The target is a blue (type 1) copper domain-containing protein from Egicoccus halophilus.

Target sequence: MLVVLGILAAGTAGCSGTGATDAHVMMSGELRFEPTTMEIPAGGTVTWRNDGQRPHTVTAIDRERDATGAFDSGEIIGTGTFSHTFDTPGTYVYHCEFHGRSEMVGIIEVTP

Starting nanobody, numbered sequentially along the chain: EVQLVESGGGLVQAGGSLRLSCVASGITVSGRPLAWYRQPPGNERDWVATIAGDIIIYADSVKGRFTVSRDNAKNTLYLQMNSLEPEDTATYYCWDFKNEIWGQGTLVTVSS

This is the structural model for those sequences.
Amino acid sequence: MLVVLGILAAGTAGCSGTGATDAHVMMSGELRFEPTTMEIPAGGTVTWRNDGQRPHTVTAIDRERDATGAFDSGEIIGTGTFSHTFDTPGTYVYHCEFHGRSEMVGIIEVTP
Amino acid sequence: EVQLVESGGGLVQAGGSLRLSCVASGITVSGRPLAWYRQPPGNERDWVATIAGDIIIYADSVKGRFTVSRDNAKNTLYLQMNSLEPEDTATYYCWDFKNEIWGQGTLVTVSS
């Protein structure tokens, strides 16, 4: 019997979730990312959408709250959007540069 | 059903220390995005710290004084609070981002 050992037998191999997905996060006048946490598979794209009430940024940060450069939307005004595709598995923490000191922080968990 | 139960609060003099516990049921704390918040008397809830994967981020007001940790065997999130100041007086809550739930809180009072 050929064991589809890790050959990724359809539906059973080491596939970790669904294929590429488009996920959405709202940036609200409540100074929150909604949802605050998001889990996507590697290759997935997240689109941040501003609700139009306040300017925001989507800025990846490290433990010291310094921008890492992994992604950074710059200023998003009005009902603007920003999208980023995550290719490398890991946990990405980001904040709004304008409101990060006031808890506007988000988390993207990228699965293999 | 997911539940979070905070404990360990009490009265302490300025400069003192306390360790808070958040015991979880219905979820496993290991690896999970969780946070500590606090609500000072008569004020809105303030973010204290977030743990997600291997990353722990602290609010500026507590950085260097508070430490978050987990005990996976006890399914418990901890907040070690050192060098407490009267401004740290609040009801402390743990938060589960994925289910969007709080515990009932534990009161910390720091006297001068």

All structures and binding changes here are computed predictions, and none is measured.

## Mutant 1: A52G

The starting design is the reference. Its A52, in CDR2, rests against I107 on a target strand, and A52G removes the methyl group. All told, the A52G mutant is predicted to bind the target more weakly. It has no reliable docked position from which to read contacts. In this setting, losing a small hydrophobic contact or loosening the loop may be costly.

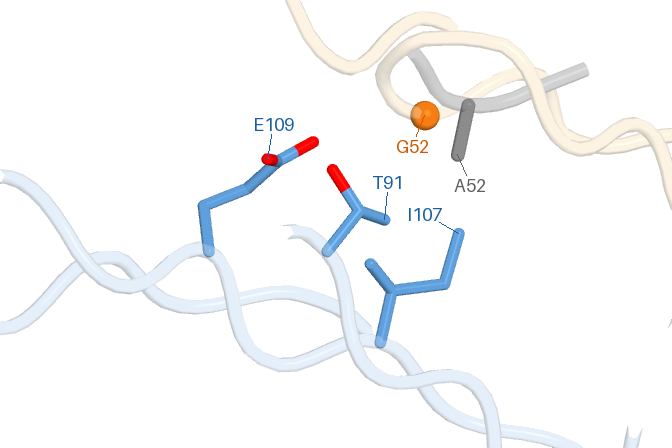
A52G near target T91, I107 and E109, with the old side chain gray, the new one orange and target residues blue. Dashes in these pictures mark polar contacts in a single prediction; some don't hold up in repeat predictions, and the text doesn't count them.

## Mutant 2: Y58F

Binder Y58, in CDR2, only grazes target R65, and Y58F takes away its hydroxyl. Computationally, the binder carrying Y58F binds comparably to the reference. F58 makes a backbone hydrogen bond to R65, with no evident benefit. The hydroxyl seems dispensable, and the reference keeps Y58.

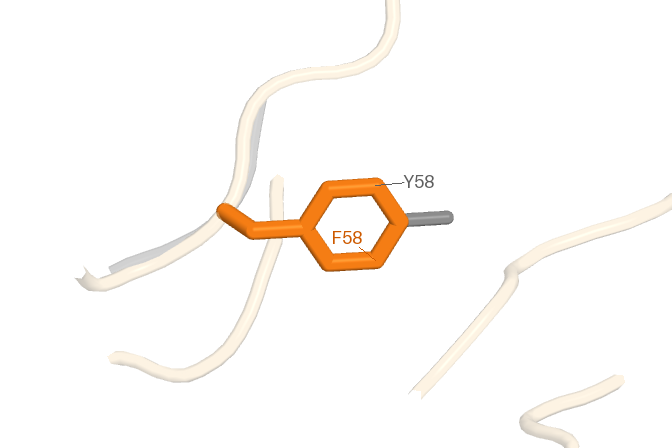
Y58F, with no target residue near enough to be drawn.

## Mutant 3: G53T and F97Q

Binder G53 in CDR2 brushes target T91, while F97 in CDR3 lies against target T36, T37 and I107. The G53T/F97Q mutant shows a predicted loss in affinity, and its placement on the target is uncertain. Threonine may crowd the CDR2 turn, or the polar glutamine may cover I107 poorly. The two effects cannot be separated.

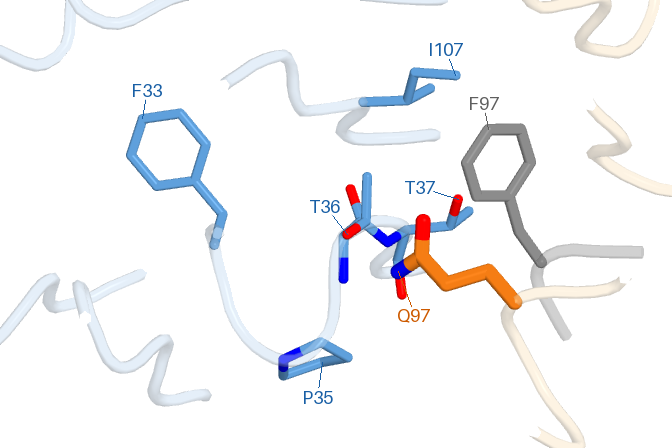
F97Q with target F33, P35, T36, T37 and I107.

## Mutant 4: P33K

Binder P33, in CDR1, sits against target I107 and E109. With P33K in place, modelled binding is weaker than for the reference, and no dependable complex emerges. Lysine could in principle pair with E109, but proline's compact ring and restrained backbone probably matter more.

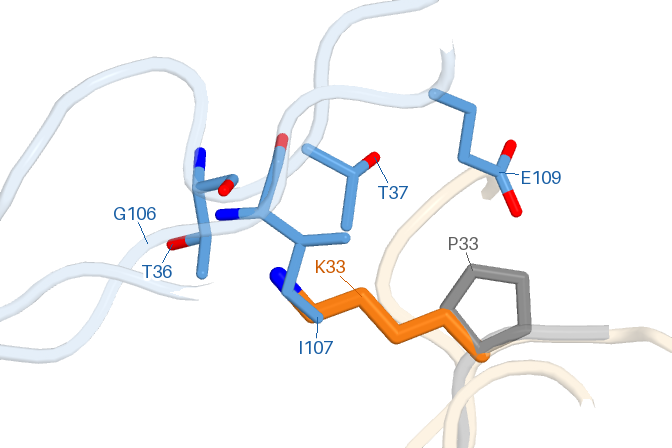
P33K laid onto the reference pose, with target T36, T37, I107 and E109.

## Mutant 5: I55V

Binder I55, in CDR2, leans on target R63 and V93, and valine shortens it by one carbon. Overall, the I55V mutant is expected to bind more weakly. Its binding geometry is unresolved. A plausible reading is that the side chain needs its length to reach V93 and the aliphatic part of R63.

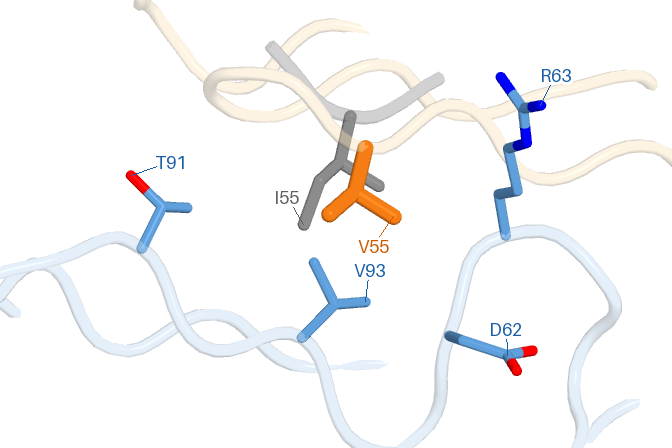
I55V with target D62, R63, T91 and V93.

## Mutant 6: F97I and K98Q

Both mutations fall in CDR3, where F97 covers target T36, T37 and I107, and K98 forms a salt bridge with target E109. In the calculation, the binder carrying F97I and K98Q binds unfavorably compared with the reference. It does not settle convincingly on the target. Glutamine cannot form a salt bridge and isoleucine differs in shape from the ring, so either could be responsible.

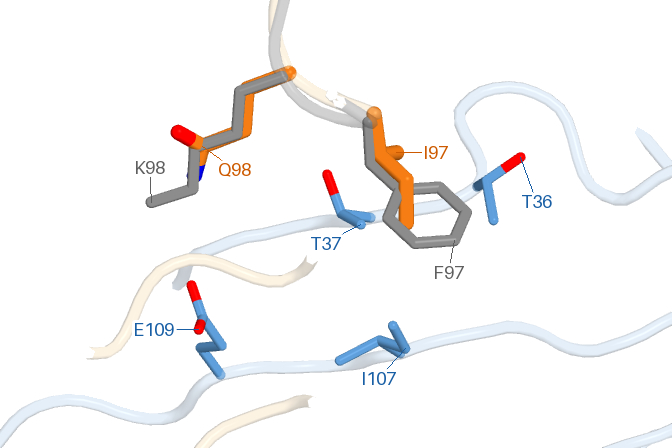
F97I and K98Q laid onto the reference pose, with target T36, T37, I107 and E109.

## Mutant 7: A52F and D54Q

In the binder's CDR2, A52 touches target I107 and D54 makes a backbone hydrogen bond to target R63. For A52F/D54Q, the prediction is a loss in affinity, with no trustworthy contacts to inspect. Phenylalanine may be too large for the space beside I107, and glutamine removes a negative charge near R63. Neither explanation is isolated.

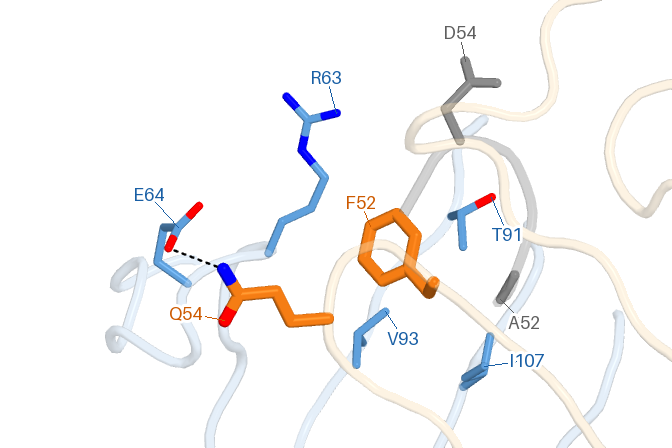
A52F and D54Q with target R63, E64, T91, V93 and I107.

## Mutant 8: D54R and F97L

These mutations replace binder D54, with its backbone hydrogen bond to target R63, and binder F97, which lies over target T36, T37 and I107. With D54R and F97L in place, predicted binding is weaker than for the reference. The docking is indeterminate. An arginine next to R63 could be repelled, but the smaller side chain at 97 might also contribute.

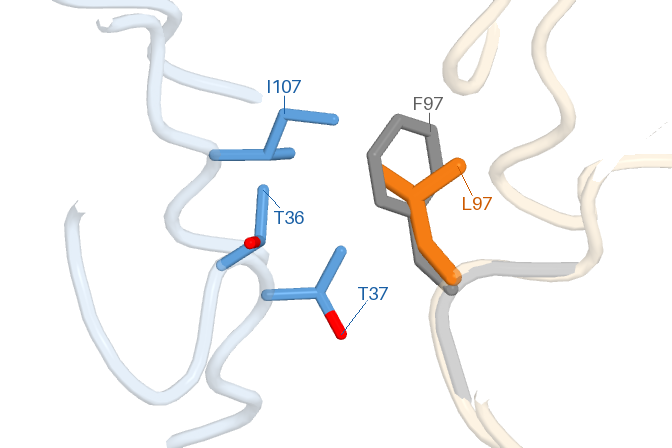
F97L laid onto the reference pose, with target T36, T37 and I107.

## Mutant 9: F97I and K98E

Isoleucine again replaces the binder's F97 ring beside target T36, T37 and I107, while K98E reverses the charge that pairs with target E109. Taken together, the mutations are predicted to weaken binding. No clear bound arrangement is found. Two facing glutamates would likely repel, although the shared F97I could account for both this result and mutant 6.

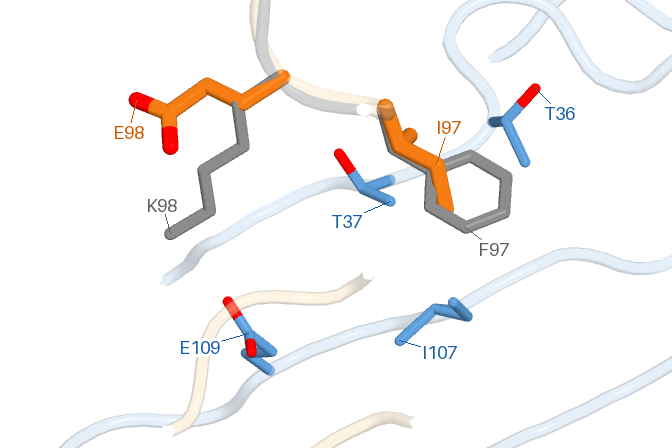
F97I and K98E laid onto the reference pose, with target T36, T37, I107 and E109.

## Mutant 10: Y58P and K98R

Binder Y58 has only a glancing contact with target R65, and binder K98 pairs with target E109. Computationally, the binder carrying Y58P and K98R compares unfavorably with the reference, and its orientation is uncertain. Arginine keeps the charge but changes its geometry, while proline removes a backbone NH and may distort the end of CDR2. The result does not show that arginine alone is harmful.

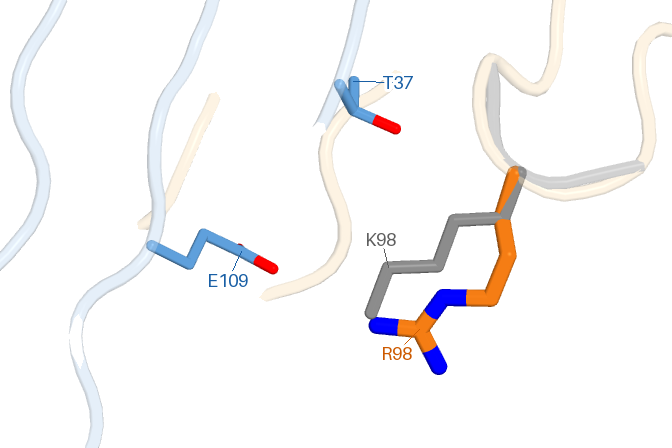
K98R laid onto the reference pose, with target T37 and E109.

## Mutant 11: G53S

G53S adds a small polar side chain where the binder's CDR2 skims target T91. The mutant shows a computed loss in affinity and cannot be placed with assurance. Glycine may allow a backbone shape or close approach that other residues hinder, which would also fit the threonine in mutant 3.

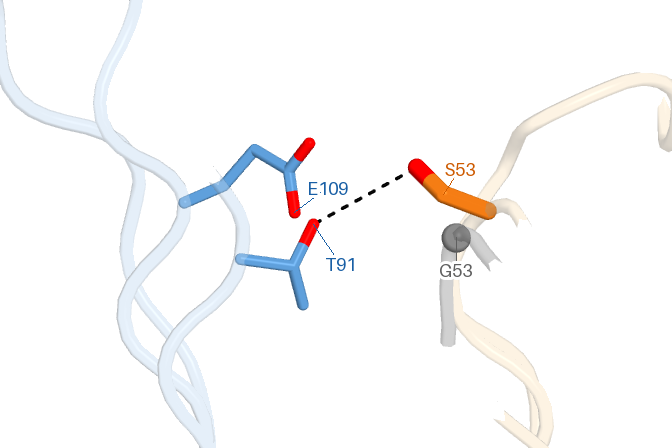
G53S with target T91 and E109.

## Mutant 12: F97I

Here the only change is to binder F97, the ring against target T36, T37 and I107. With F97I in place, binding is expected to be weaker than for the reference. The bound geometry is unclear. Isoleucine branches close to the backbone and may fit this spot poorly. Since F97I suffices for a loss, mutants 6 and 9 say little about K98.

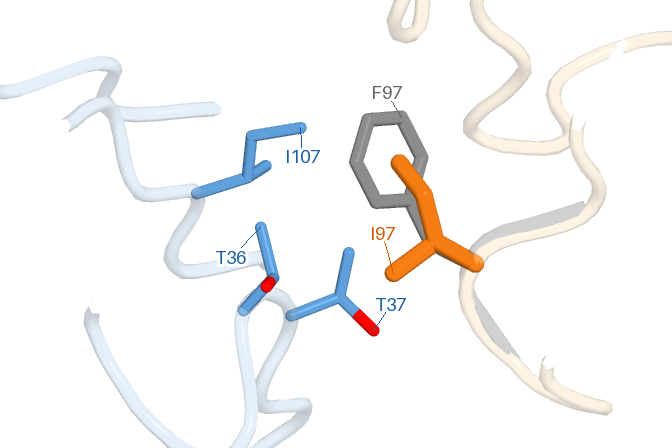
F97I laid onto the reference pose, with target T36, T37 and I107.

## Mutant 13: P33T

Threonine replaces binder P33, which contacts target I107 and E109. All told, the P33T mutant is modelled to bind more weakly, without a well-defined complex. A long charged residue and a small polar one now give the same result, suggesting that proline's nonpolar ring or rigidity is what suits this site.

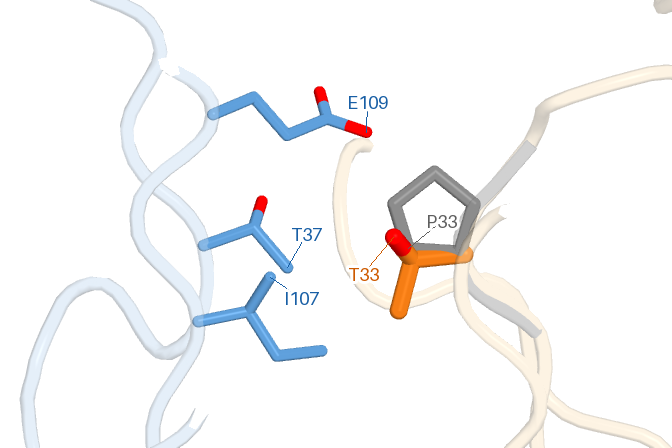
P33T with target T37, I107 and E109.

## Mutant 14: I55L and F97D

Binder I55 rests on target R63 and V93, and binder F97 on target T36, T37 and I107. The binder carrying I55L and F97D is computed to bind unfavorably compared with the reference. Its contacts cannot be assigned reliably. Aspartate puts a charge against hydrophobic I107 and near acidic E109, a plausible penalty, but leucine's own effect is unknown.

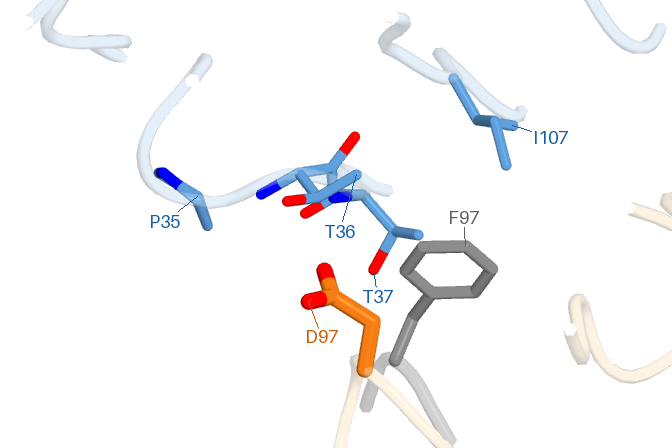
F97D with target P35, T36, T37 and I107.

## Mutant 15: W95K and F97L

In the binder's CDR3, W95 has no persistent target contact, while F97 lies on target T36, T37 and I107. For W95K/F97L, the prediction is a gain in affinity. K95 also makes no lasting contact, and L97 trades the ring's packing for a backbone hydrogen bond to T37.

The smaller residues may let CDR3 sit differently against the edge of this target strand. Neither mutation is tested alone, and F97L accompanied a loss in mutant 8, so the credit belongs to the pair. Both carry forward into the new reference.

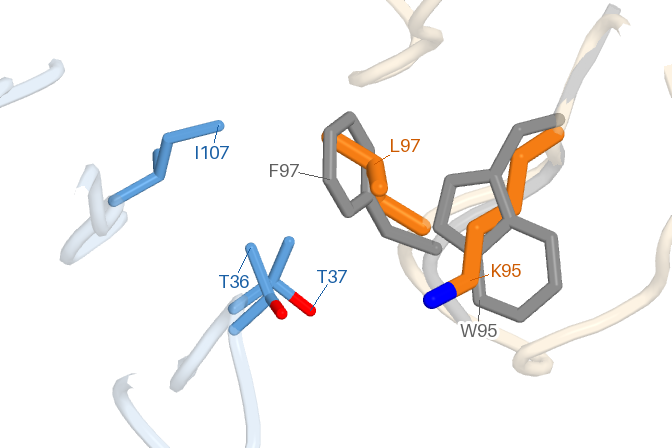
F97L and W95K with target T36, T37 and I107.

## Mutant 16: G31H and I55Y

Binder G31 in CDR1 lightly touches target E109, and I55 sits against target R63 and V93. With G31H and I55Y in place, predicted binding is far weaker than for the new reference. No credible docked arrangement remains. Both mutations add a ring, so crowding at either site is possible, as is strain in CDR1 from losing glycine.

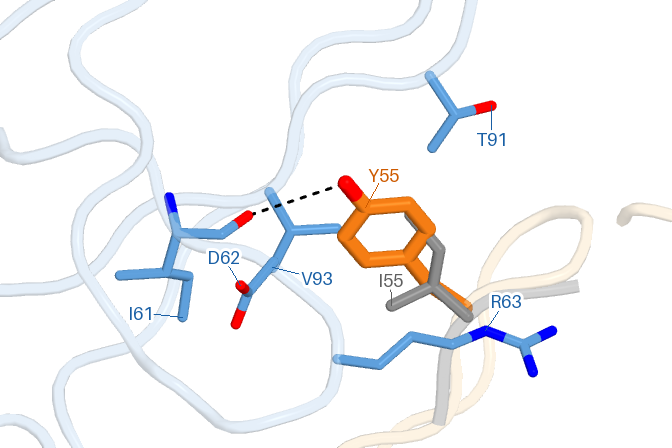
I55Y with target I61, D62, R63, T91 and V93.

## Mutant 17: I57G and A59I

In the current reference, CDR2 residue I57 contacts target V105, and A59 just reaches target R101. Altogether, the I57G/A59I mutant is expected to bind much more weakly. Its position on the target is unresolved. Glycine removes a hydrophobic partner for V105, while isoleucine adds bulk near the short target helix bearing R101. Either or both may explain the drop.

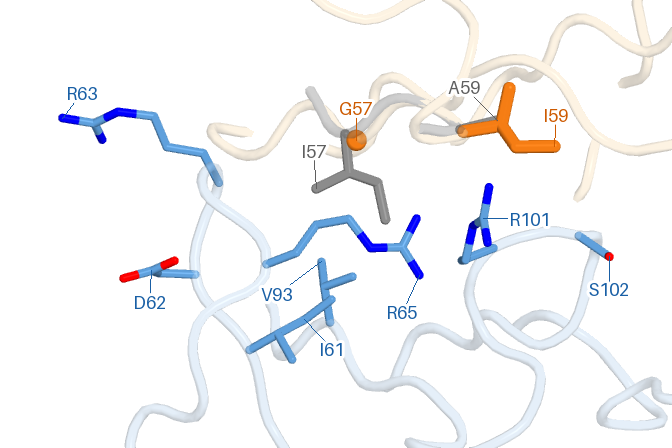
I57G and A59I laid onto the reference pose, with target I61, R65, V93, R101 and S102.

## Mutant 18: I55M

I55M puts a longer, unbranched side chain where binder I55 meets target R63 and V93. Computationally, the binder carrying I55M binds favorably compared with the reference. M55 keeps both contacts and also reaches target D62, although the backbone hydrogen bond from binder L97 to target T37 disappears.

Methionine's reach and flexibility probably let it follow the surface between the target's strand and loop. This fits the loss with the shorter valine, while leucine and tyrosine appear only alongside other mutations. I55M joins the reference.

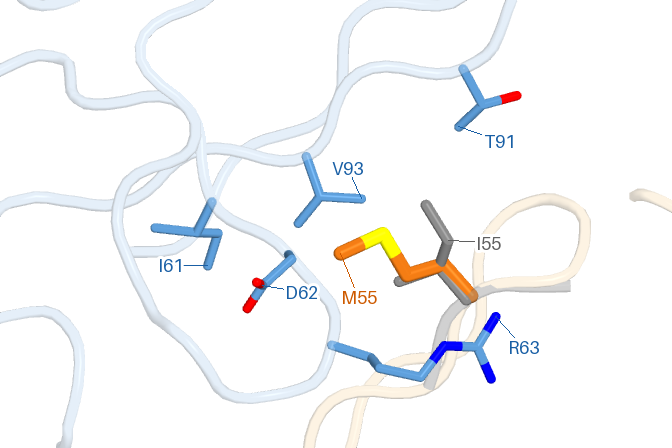
I55M with target I61, D62, R63, T91 and V93.

## Mutant 19: A52G and A59G

Two CDR2 alanines lose their methyl groups: A52, against target I107, and A59, in faint contact with target R65 and R101. The A52G/A59G mutant shows a predicted gain in affinity. G52 now skims target T91, V93 and I107, and G59 has no consistent contact. Elsewhere, binder P33 gains packing against target I107 and binder K98 against target T37, while the salt bridge between binder K63 and target E64 is lost.

The glycines may allow a small shift of the whole binder. A52G alone was unfavorable in the starting design, so its effect may depend on the other mutations, or A59G may outweigh it. Both carry forward.

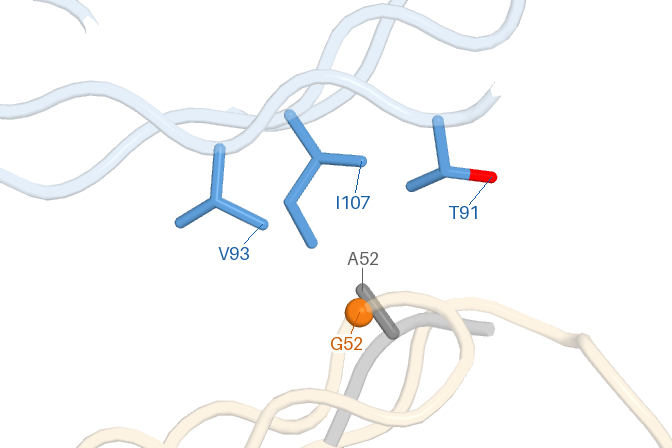
A52G with target T91, V93 and I107.

## The resulting design

Mutant 19 is the best design overall, combining A52G, I55M, A59G, W95K and F97L. It is predicted to bind far better than the start, with moderate confidence in the modelled interface.

Final sequence: EVQLVESGGGLVQAGGSLRLSCVASGITVSGRPLAWYRQPPGNERDWVATIGGDMIIYGDSVKGRFTVSRDNAKNTLYLQMNSLEPEDTATYYCKDLKNEIWGQGTLVTVSS

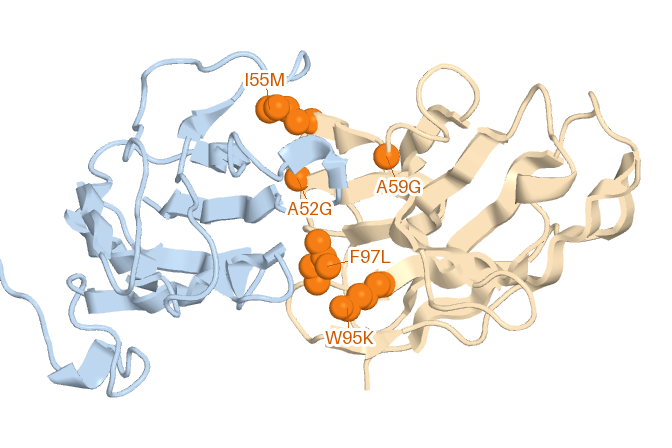
The whole final complex, with the target pale blue, the binder pale orange and side chains that differ from the start as orange spheres.

## What the target wants

The predictions favor compact or flexible nonpolar side chains over the target's V93, V105 and I107. Binder P33 covers T37, I107 and E109, with T50 also against I107. Methionine at 55 spans target D62, R63 and V93, and I57 meets R65 and V105. The binder's framework adds W47 against target S102, E103 and V105, and a hydrogen bond from Y37 to E103.

Complementary charges flank this patch: binder D60 pairs with target R101, and binder K98 with target E39 and E109. These roles rest on the modelled structure, since Y37, W47, T50 and D60 are never mutated, and I57 and K98 never alone.

The predictions also favor keeping glycine at binder position 53, and accept K95 with L97, and G52 with G59, as pairs in the backgrounds tested. They argue against lysine or threonine at 33, serine at 53, valine at 55 and isoleucine at 97. Added bulk at 31, 52 or 59, a ring at 55, glycine at 57 and polar residues at 97 also warrant caution, though that evidence comes only from double mutants.